The target is a DUF2750 domain-containing protein from Flavobacteriaceae.

Target sequence: MIEKTEYLANKINQFIEKYGEVPPHWIFKPDSHPYSIFWRIGSGDEFCDCFYIWFEENCKTTEEKIDYFKKYNPPPRWLASVIDNIWDLEGWNEPFFDYTPYLKKLEELGFTGTSEYEQDLDDEKWLDKE

Starting minibinder: MSEEDKAKLIELIMQMQDLVEKLKKEFVEHPNGPLSKRYFKMYLKFKLKKLLKQLKTPEDKEEFKEAIREGFKQFKEFVKKR

All the structures and binding outcomes here are computed predictions, not laboratory measurements.

## G33 in the loop

What does G33->V do in the binder's loop before helix 2? It is predicted to diminish binding sharply. G33 only grazes the target's D45, and valine makes no lasting contact, although binder M42 picks up target P34. Glycine allows backbone shapes that a branched residue resists, so the loop may need that freedom. We keep the starting design.

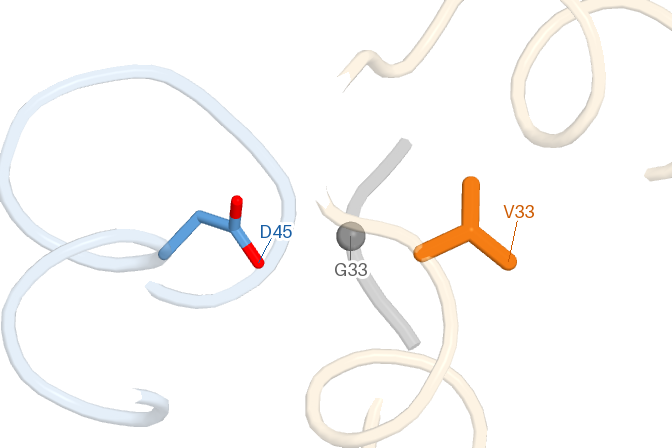
G33->V near target D45, with the old side chain in gray, the new one in orange and target residues in blue. Each close-up shows one of several predicted models, with close polar atoms joined by dashes; the discussion ignores those that don't recur across predictions.

## F72 on helix 3

Can leucine stand in for the binder's F72? The model predicts that F72->L greatly diminishes binding. The phenylalanine ring lies against target N93, E94 and P95, while leucine reaches only P95. Binder K41 also loses its packing with target W92, and binder K45 its packing with target E94. A broad, flat ring seems to support this whole patch, and F72 stays.

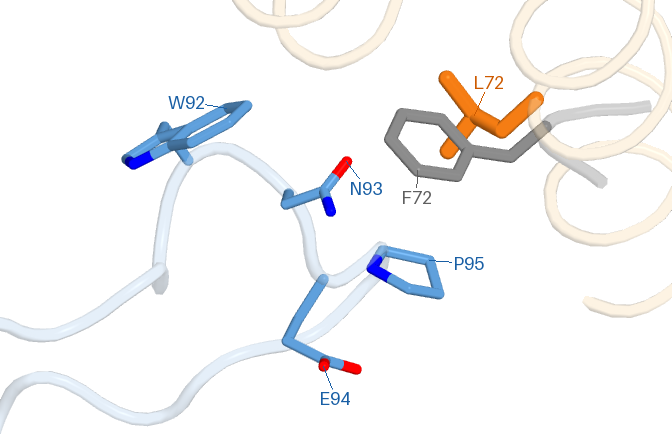
F72->L beside target W92, N93, E94 and P95.

## L52 on helix 2

How does the binder take to a larger side chain with L52->Y? This mutant is predicted to diminish binding. Leucine brushes target F96, but tyrosine finds no stable contact. A new hydrogen bond elsewhere, from binder Y39 to target Y52, does not make up the difference. The ring may be too bulky here, though the contacts leave the cause unclear. The starting design still leads.

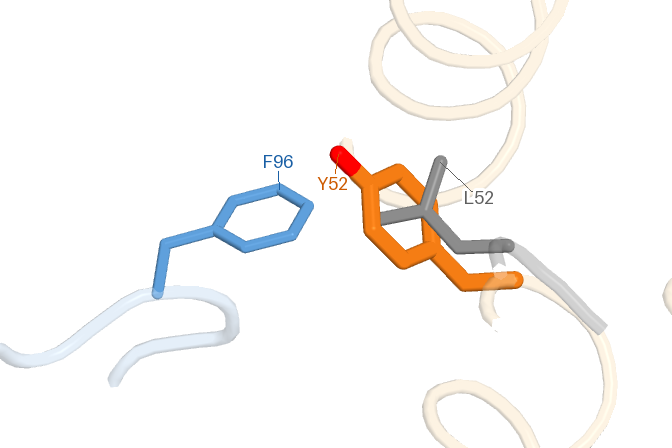
L52->Y near target F96.

## F72 and K76

What about F72->I + K76->A, both on the binder's helix 3? Together they are expected to diminish binding severely. Like leucine, isoleucine keeps only target P95, and binder K41 again leaves target W92. Alanine cannot make the hydrogen bond that K76 gave to the backbone of target N93.

Binder P34 gains target D49 and binder R69 gains target P95, but the pair is dropped. The result fits a need for a ring at 72, though we cannot tell what each mutation costs.

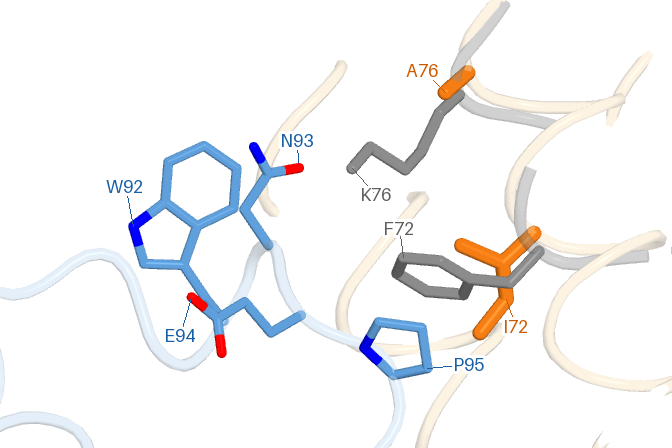
F72->I + K76->A with target W92, N93, E94 and P95.

## R38 on helix 2

Does R38->M, which trades a charged binder side chain for a greasy one, change much? Predicted binding is greatly diminished. R38 rests against target W92, and with methionine the model cannot place the binder with confidence. Arginine's flat, positive tip suits a tryptophan ring, and methionine's length is probably no substitute for it. R38 is retained.

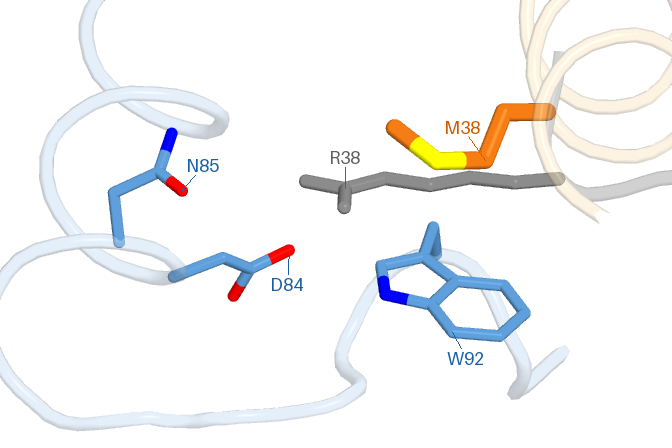
R38->M laid onto the earlier design's pose, with target D84, N85 and W92.

## K45 and F46

What happens with K45->R + F46->W, neighbors on the binder's helix 2? The pair is predicted to boost binding, and this mutant becomes the best design so far.

K45 hydrogen bonds to the target's backbone at G91 and E94. Arginine, with more donor groups, keeps those bonds and adds the backbone of target F97. It still packs against target W92 and P95, though no longer E94. At 46, tryptophan preserves phenylalanine's contacts with target H33, Y35 and L121, and its ring NH allows a hydrogen bond to target D122. Both mutations add polar contacts to an existing fit, and either or both could account for the gain.

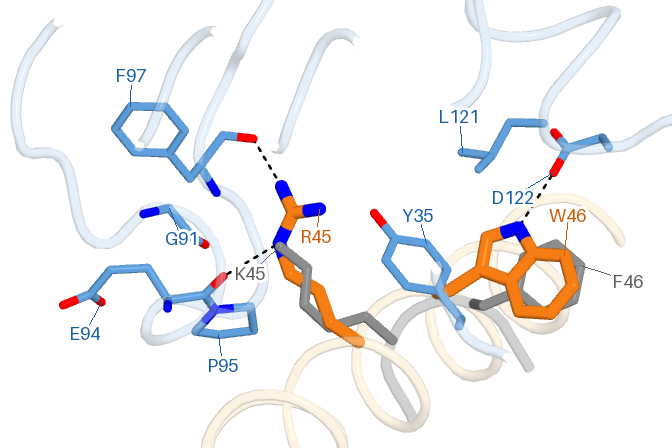
K45->R + F46->W among target Y35, G91, E94, P95, F97, L121 and D122.

## R38 and a branched side chain

How does R38->I fare on helix 2 of the updated binder? It is predicted to diminish binding heavily relative to the best design so far. As with methionine, no reliable pose emerges once arginine's contact with target W92 is taken away. Hydrophobic bulk alone appears insufficient, so the mutation is discarded.

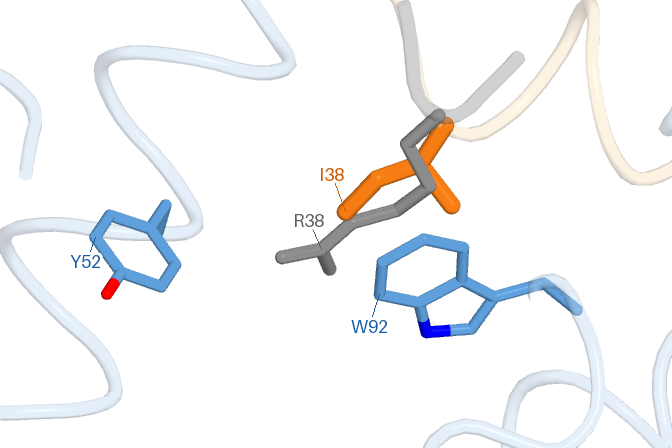
R38->I with target Y52 and W92.

## K50 on helix 2

What is the effect of K50->V on the binder? The prediction is strongly diminished binding. K50 only skims target D122 and L127, and valine holds no contact. Binder W46 gains target L127, while binder P34 loses target I2. These small shifts hardly explain the size of the drop. Lost positive charge near an acidic patch, or valine's poor fit in a helix, may contribute. K50 stays.

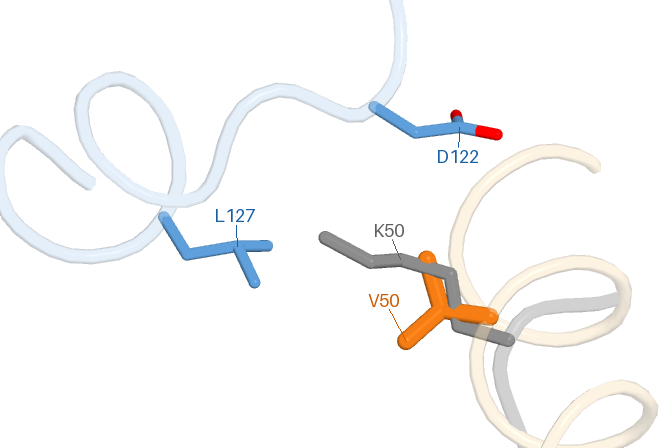
K50->V near target D122 and L127.

## K49 and L52

Where does K49->Q + L52->V, further along the binder's helix 2, leave us? Predicted binding is about the same. K49 has only a glancing contact with target P95, whereas glutamine hydrogen bonds to that residue's backbone and packs against target F96. Valine brushes F96 much as leucine did, and binder P34 gains target D49. The extra contacts bring no net advantage, so neither mutation is carried forward.

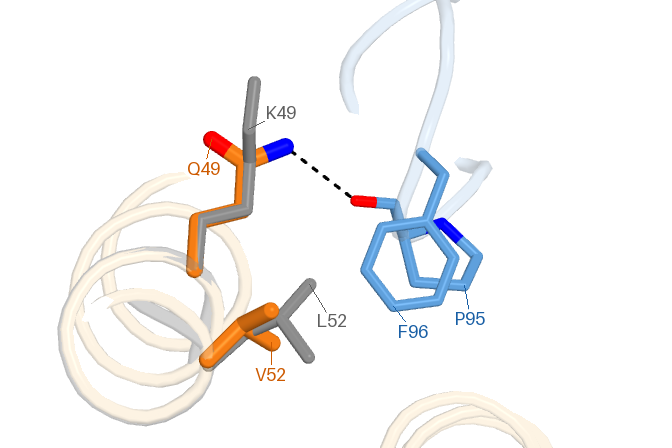
K49->Q + L52->V beside target P95 and F96.

## N32 in the loop

Does N32->S in the binder's loop make a difference? It is predicted to leave binding essentially unchanged. Asparagine has no persistent target contact, and serine merely grazes target R40 and D45. Either small polar residue seems acceptable at this edge of the interface. We keep N32.

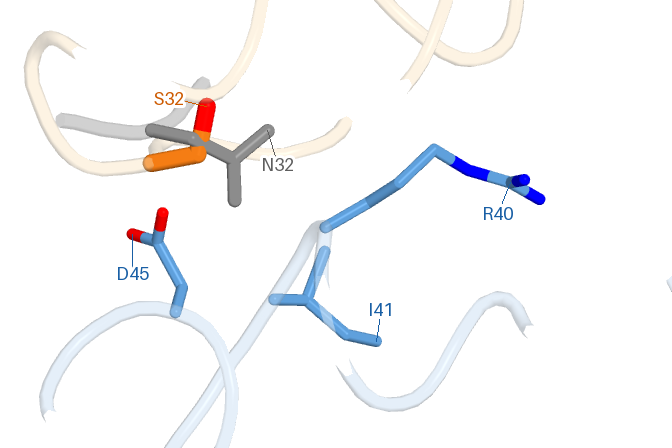
N32->S near target R40, I41 and D45.

## R38 and a small side chain

What does the small, polar serine of R38->S do on the binder's helix 2? Binding is again predicted to diminish steeply. The design loses its well-defined pose, with arginine no longer there to cover target W92. Methionine, isoleucine and serine differ in size and polarity but share an outcome, which suggests that arginine's reach and charged tip matter. R38 remains.

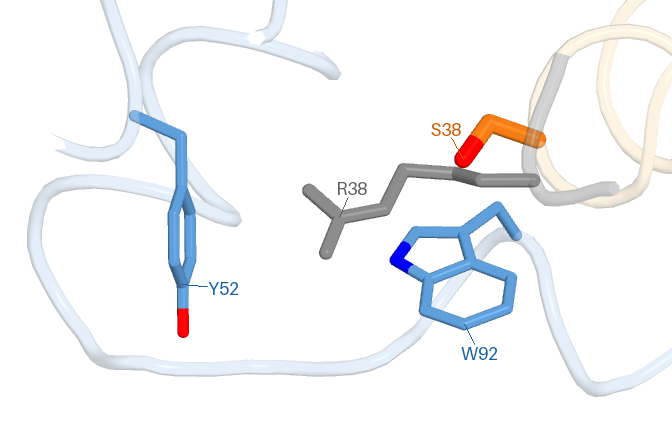
R38->S laid onto the earlier design's pose, with target Y52 and W92.

## W46 on helix 2

Is W46->I a workable swap for the binder? The model expects it to diminish binding drastically. Tryptophan packs against target H33, Y35 and L121 and hydrogen bonds to target D122, while the isoleucine mutant has no dependable pose. Phenylalanine held this site without that hydrogen bond, so the missing aromatic surface is the likelier cause. W46 is kept.

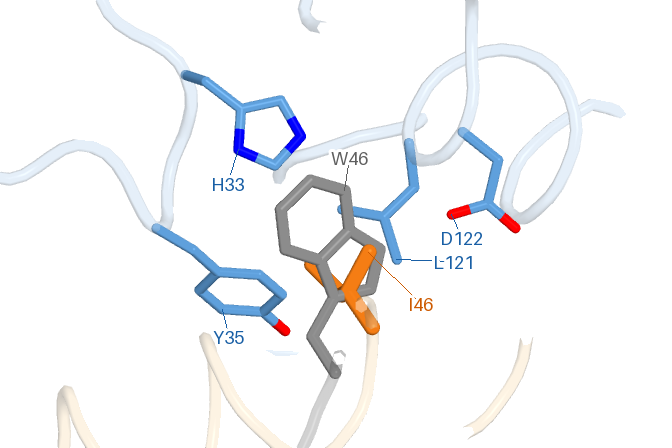
W46->I laid onto the earlier design's pose, with target H33, Y35, L121 and D122.

## Y43 on helix 2

What comes of removing a binder hydroxyl with Y43->F? Predicted binding holds roughly steady. Both rings pack against target Y35 and R40, and phenylalanine also touches target E130. The ring apparently does the work, with little help from the hydroxyl. The best design so far keeps Y43.

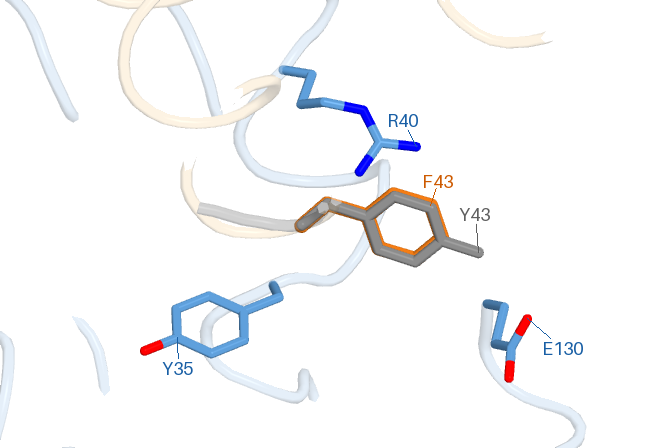
Y43->F beside target Y35, R40 and E130.

## I68 on helix 3

How does the binder respond to a negative charge from I68->D? This is predicted to diminish binding by a wide margin. Both side chains touch target F96, but a carboxylate is a poor partner for a nonpolar ring and is probably costly to shield from water. Binder R45 also loses its hydrogen bond to the backbone of target G91. Binder Y43 and K47 gain polar contacts with target E130 without rescuing the mutant, so I68 stays.

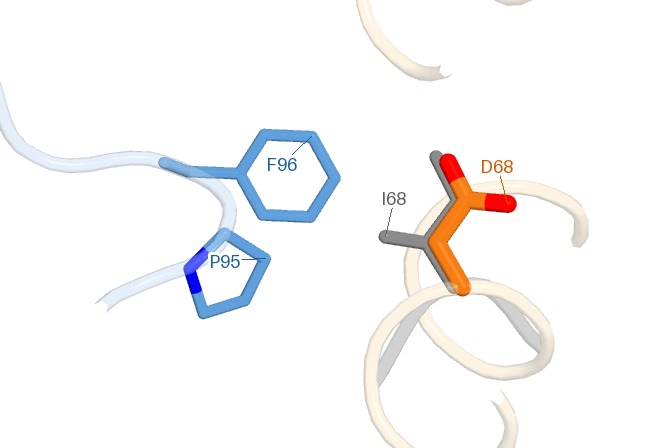
I68->D next to target P95 and F96.

## K41 on helix 2

What changes when K41->L removes a binder charge? Very little, in terms of predicted binding. Leucine packs against target W92 as lysine did, but cannot hydrogen bond to target N93. Binder K76 gains a hydrogen bond to N93 and binder P34 meets target D49, while binder R45 slips off target W92. These exchanges may roughly cancel, and K41 is left in place.

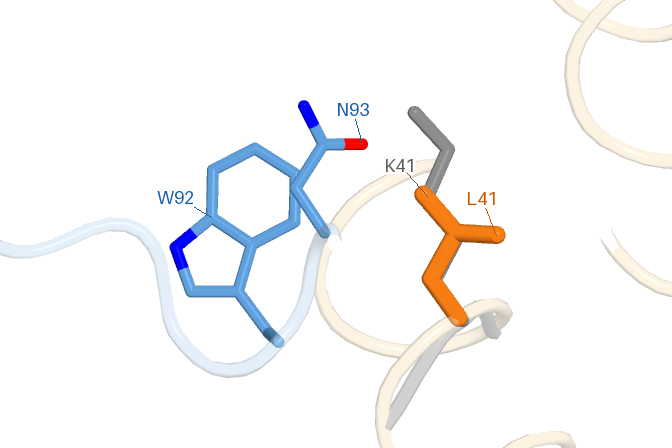
K41->L with target W92 and N93.

## L35 at the start of helix 2

What does a smaller, polar binder residue bring in L35->T? It is predicted to boost binding, making this mutant the best design so far.

Leucine packs against target I2, C48 and Y52. Threonine keeps all of these and adds packing with target D49. It also hydrogen bonds to target D45 and D49, and its backbone bonds to D49 as well. A methyl group beside a hydroxyl seems well matched to a site where nonpolar and acidic residues meet. Elsewhere, binder P34 gains target D49, binder W46 reaches target E130, and binder K47 forms a salt bridge with E130.

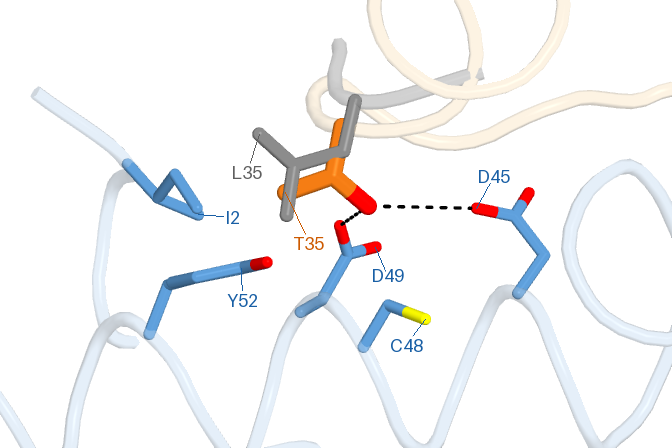
L35->T among target I2, D45, C48, D49 and Y52.

## F40 on helix 2

The binder carries F40, so what follows from F40->D? A large fall in predicted binding. Phenylalanine packs against target R40, and aspartate forms a salt bridge with it instead. However, binder E26 loses its own salt bridge to R40, binder H30 leaves target I41, and the backbone of binder G33 lets go of target D45.

Binder H30 and S36 gain contacts with target R40, and binder Y39 bonds to the backbone of target Y35. Even so, the new charge seems to displace an existing partner and unsettle the loop. F40 is kept.

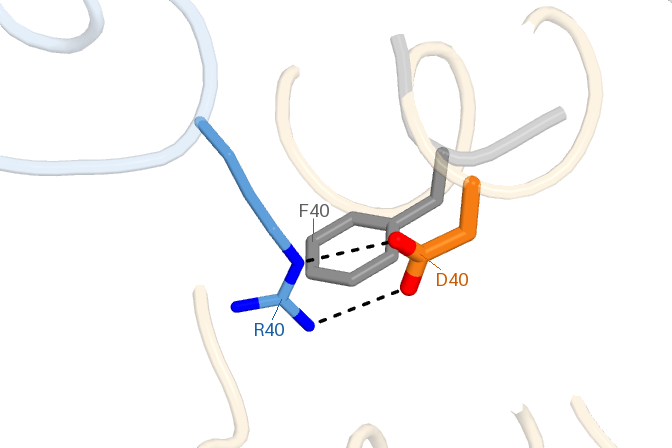
F40->D beside target R40.

## Y39 and Y43

What do we get from Y39->D + Y43->I on the binder's helix 2? The combination is predicted to diminish binding dramatically, and it is not adopted. Y39 hydrogen bonds to target H25 and Y52 and packs against target W39, C48 and Y52, while Y43 lies against target Y35 and R40. Without these rings, the model cannot settle on a pose. Lost aromatic packing is a plausible cause, but neither mutation was tried alone.

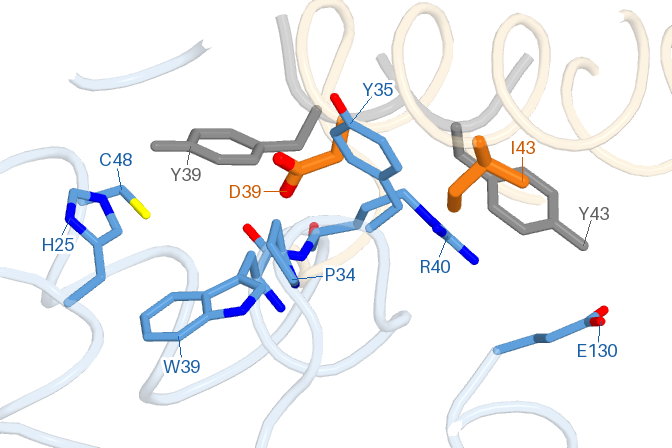
Y39->D + Y43->I laid onto the earlier design's pose, with target H25, P34, Y35, W39, R40, C48 and E130.

## What this target wants

The best design overall carries L35->T + K45->R + F46->W. It is predicted to bind better than the starting design, with a confidently modelled interface.

Final sequence: MSEEDKAKLIELIMQMQDLVEKLKKEFVEHPNGPTSKRYFKMYLRWKLKKLLKQLKTPEDKEEFKEAIREGFKQFKEFVKKR

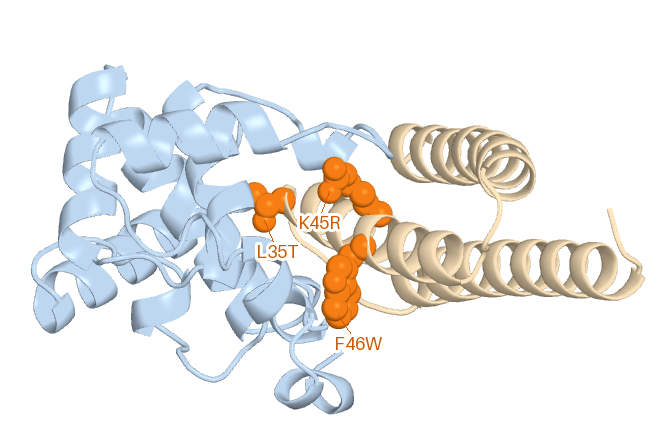
The final complex, with the target in pale blue, the binder in pale orange and side chains that differ from the start as orange spheres.

The predictions favor an interface built on the binder's helix 2, with aromatic rings at 39, 40, 43 and 46 against the target's surface around H33, Y35, W39 and R40. Tyrosine and phenylalanine serve about equally at binder position 43. Binder R38 against target W92 is preferred to every replacement tried. On helix 3, the model favors nonpolar I68 against target F96 and the ring of F72 across target N93 to P95.

The predicted gains come with side chains that add hydrogen bonds while keeping most of the packing. Binder T35 does this at target D45 and D49. Binder R45 and W46, tested as a pair, do it at the backbone of target F97 and at target D122.

Binder positions 32 and 41, and 49 and 52 together, tolerate the swaps tried. The predictions argue against replacing the interface rings with aliphatic residues, putting aspartate at binder positions 40 or 68, or putting tyrosine at 52. They also favor keeping binder G33 and K50, although both touch the target only lightly.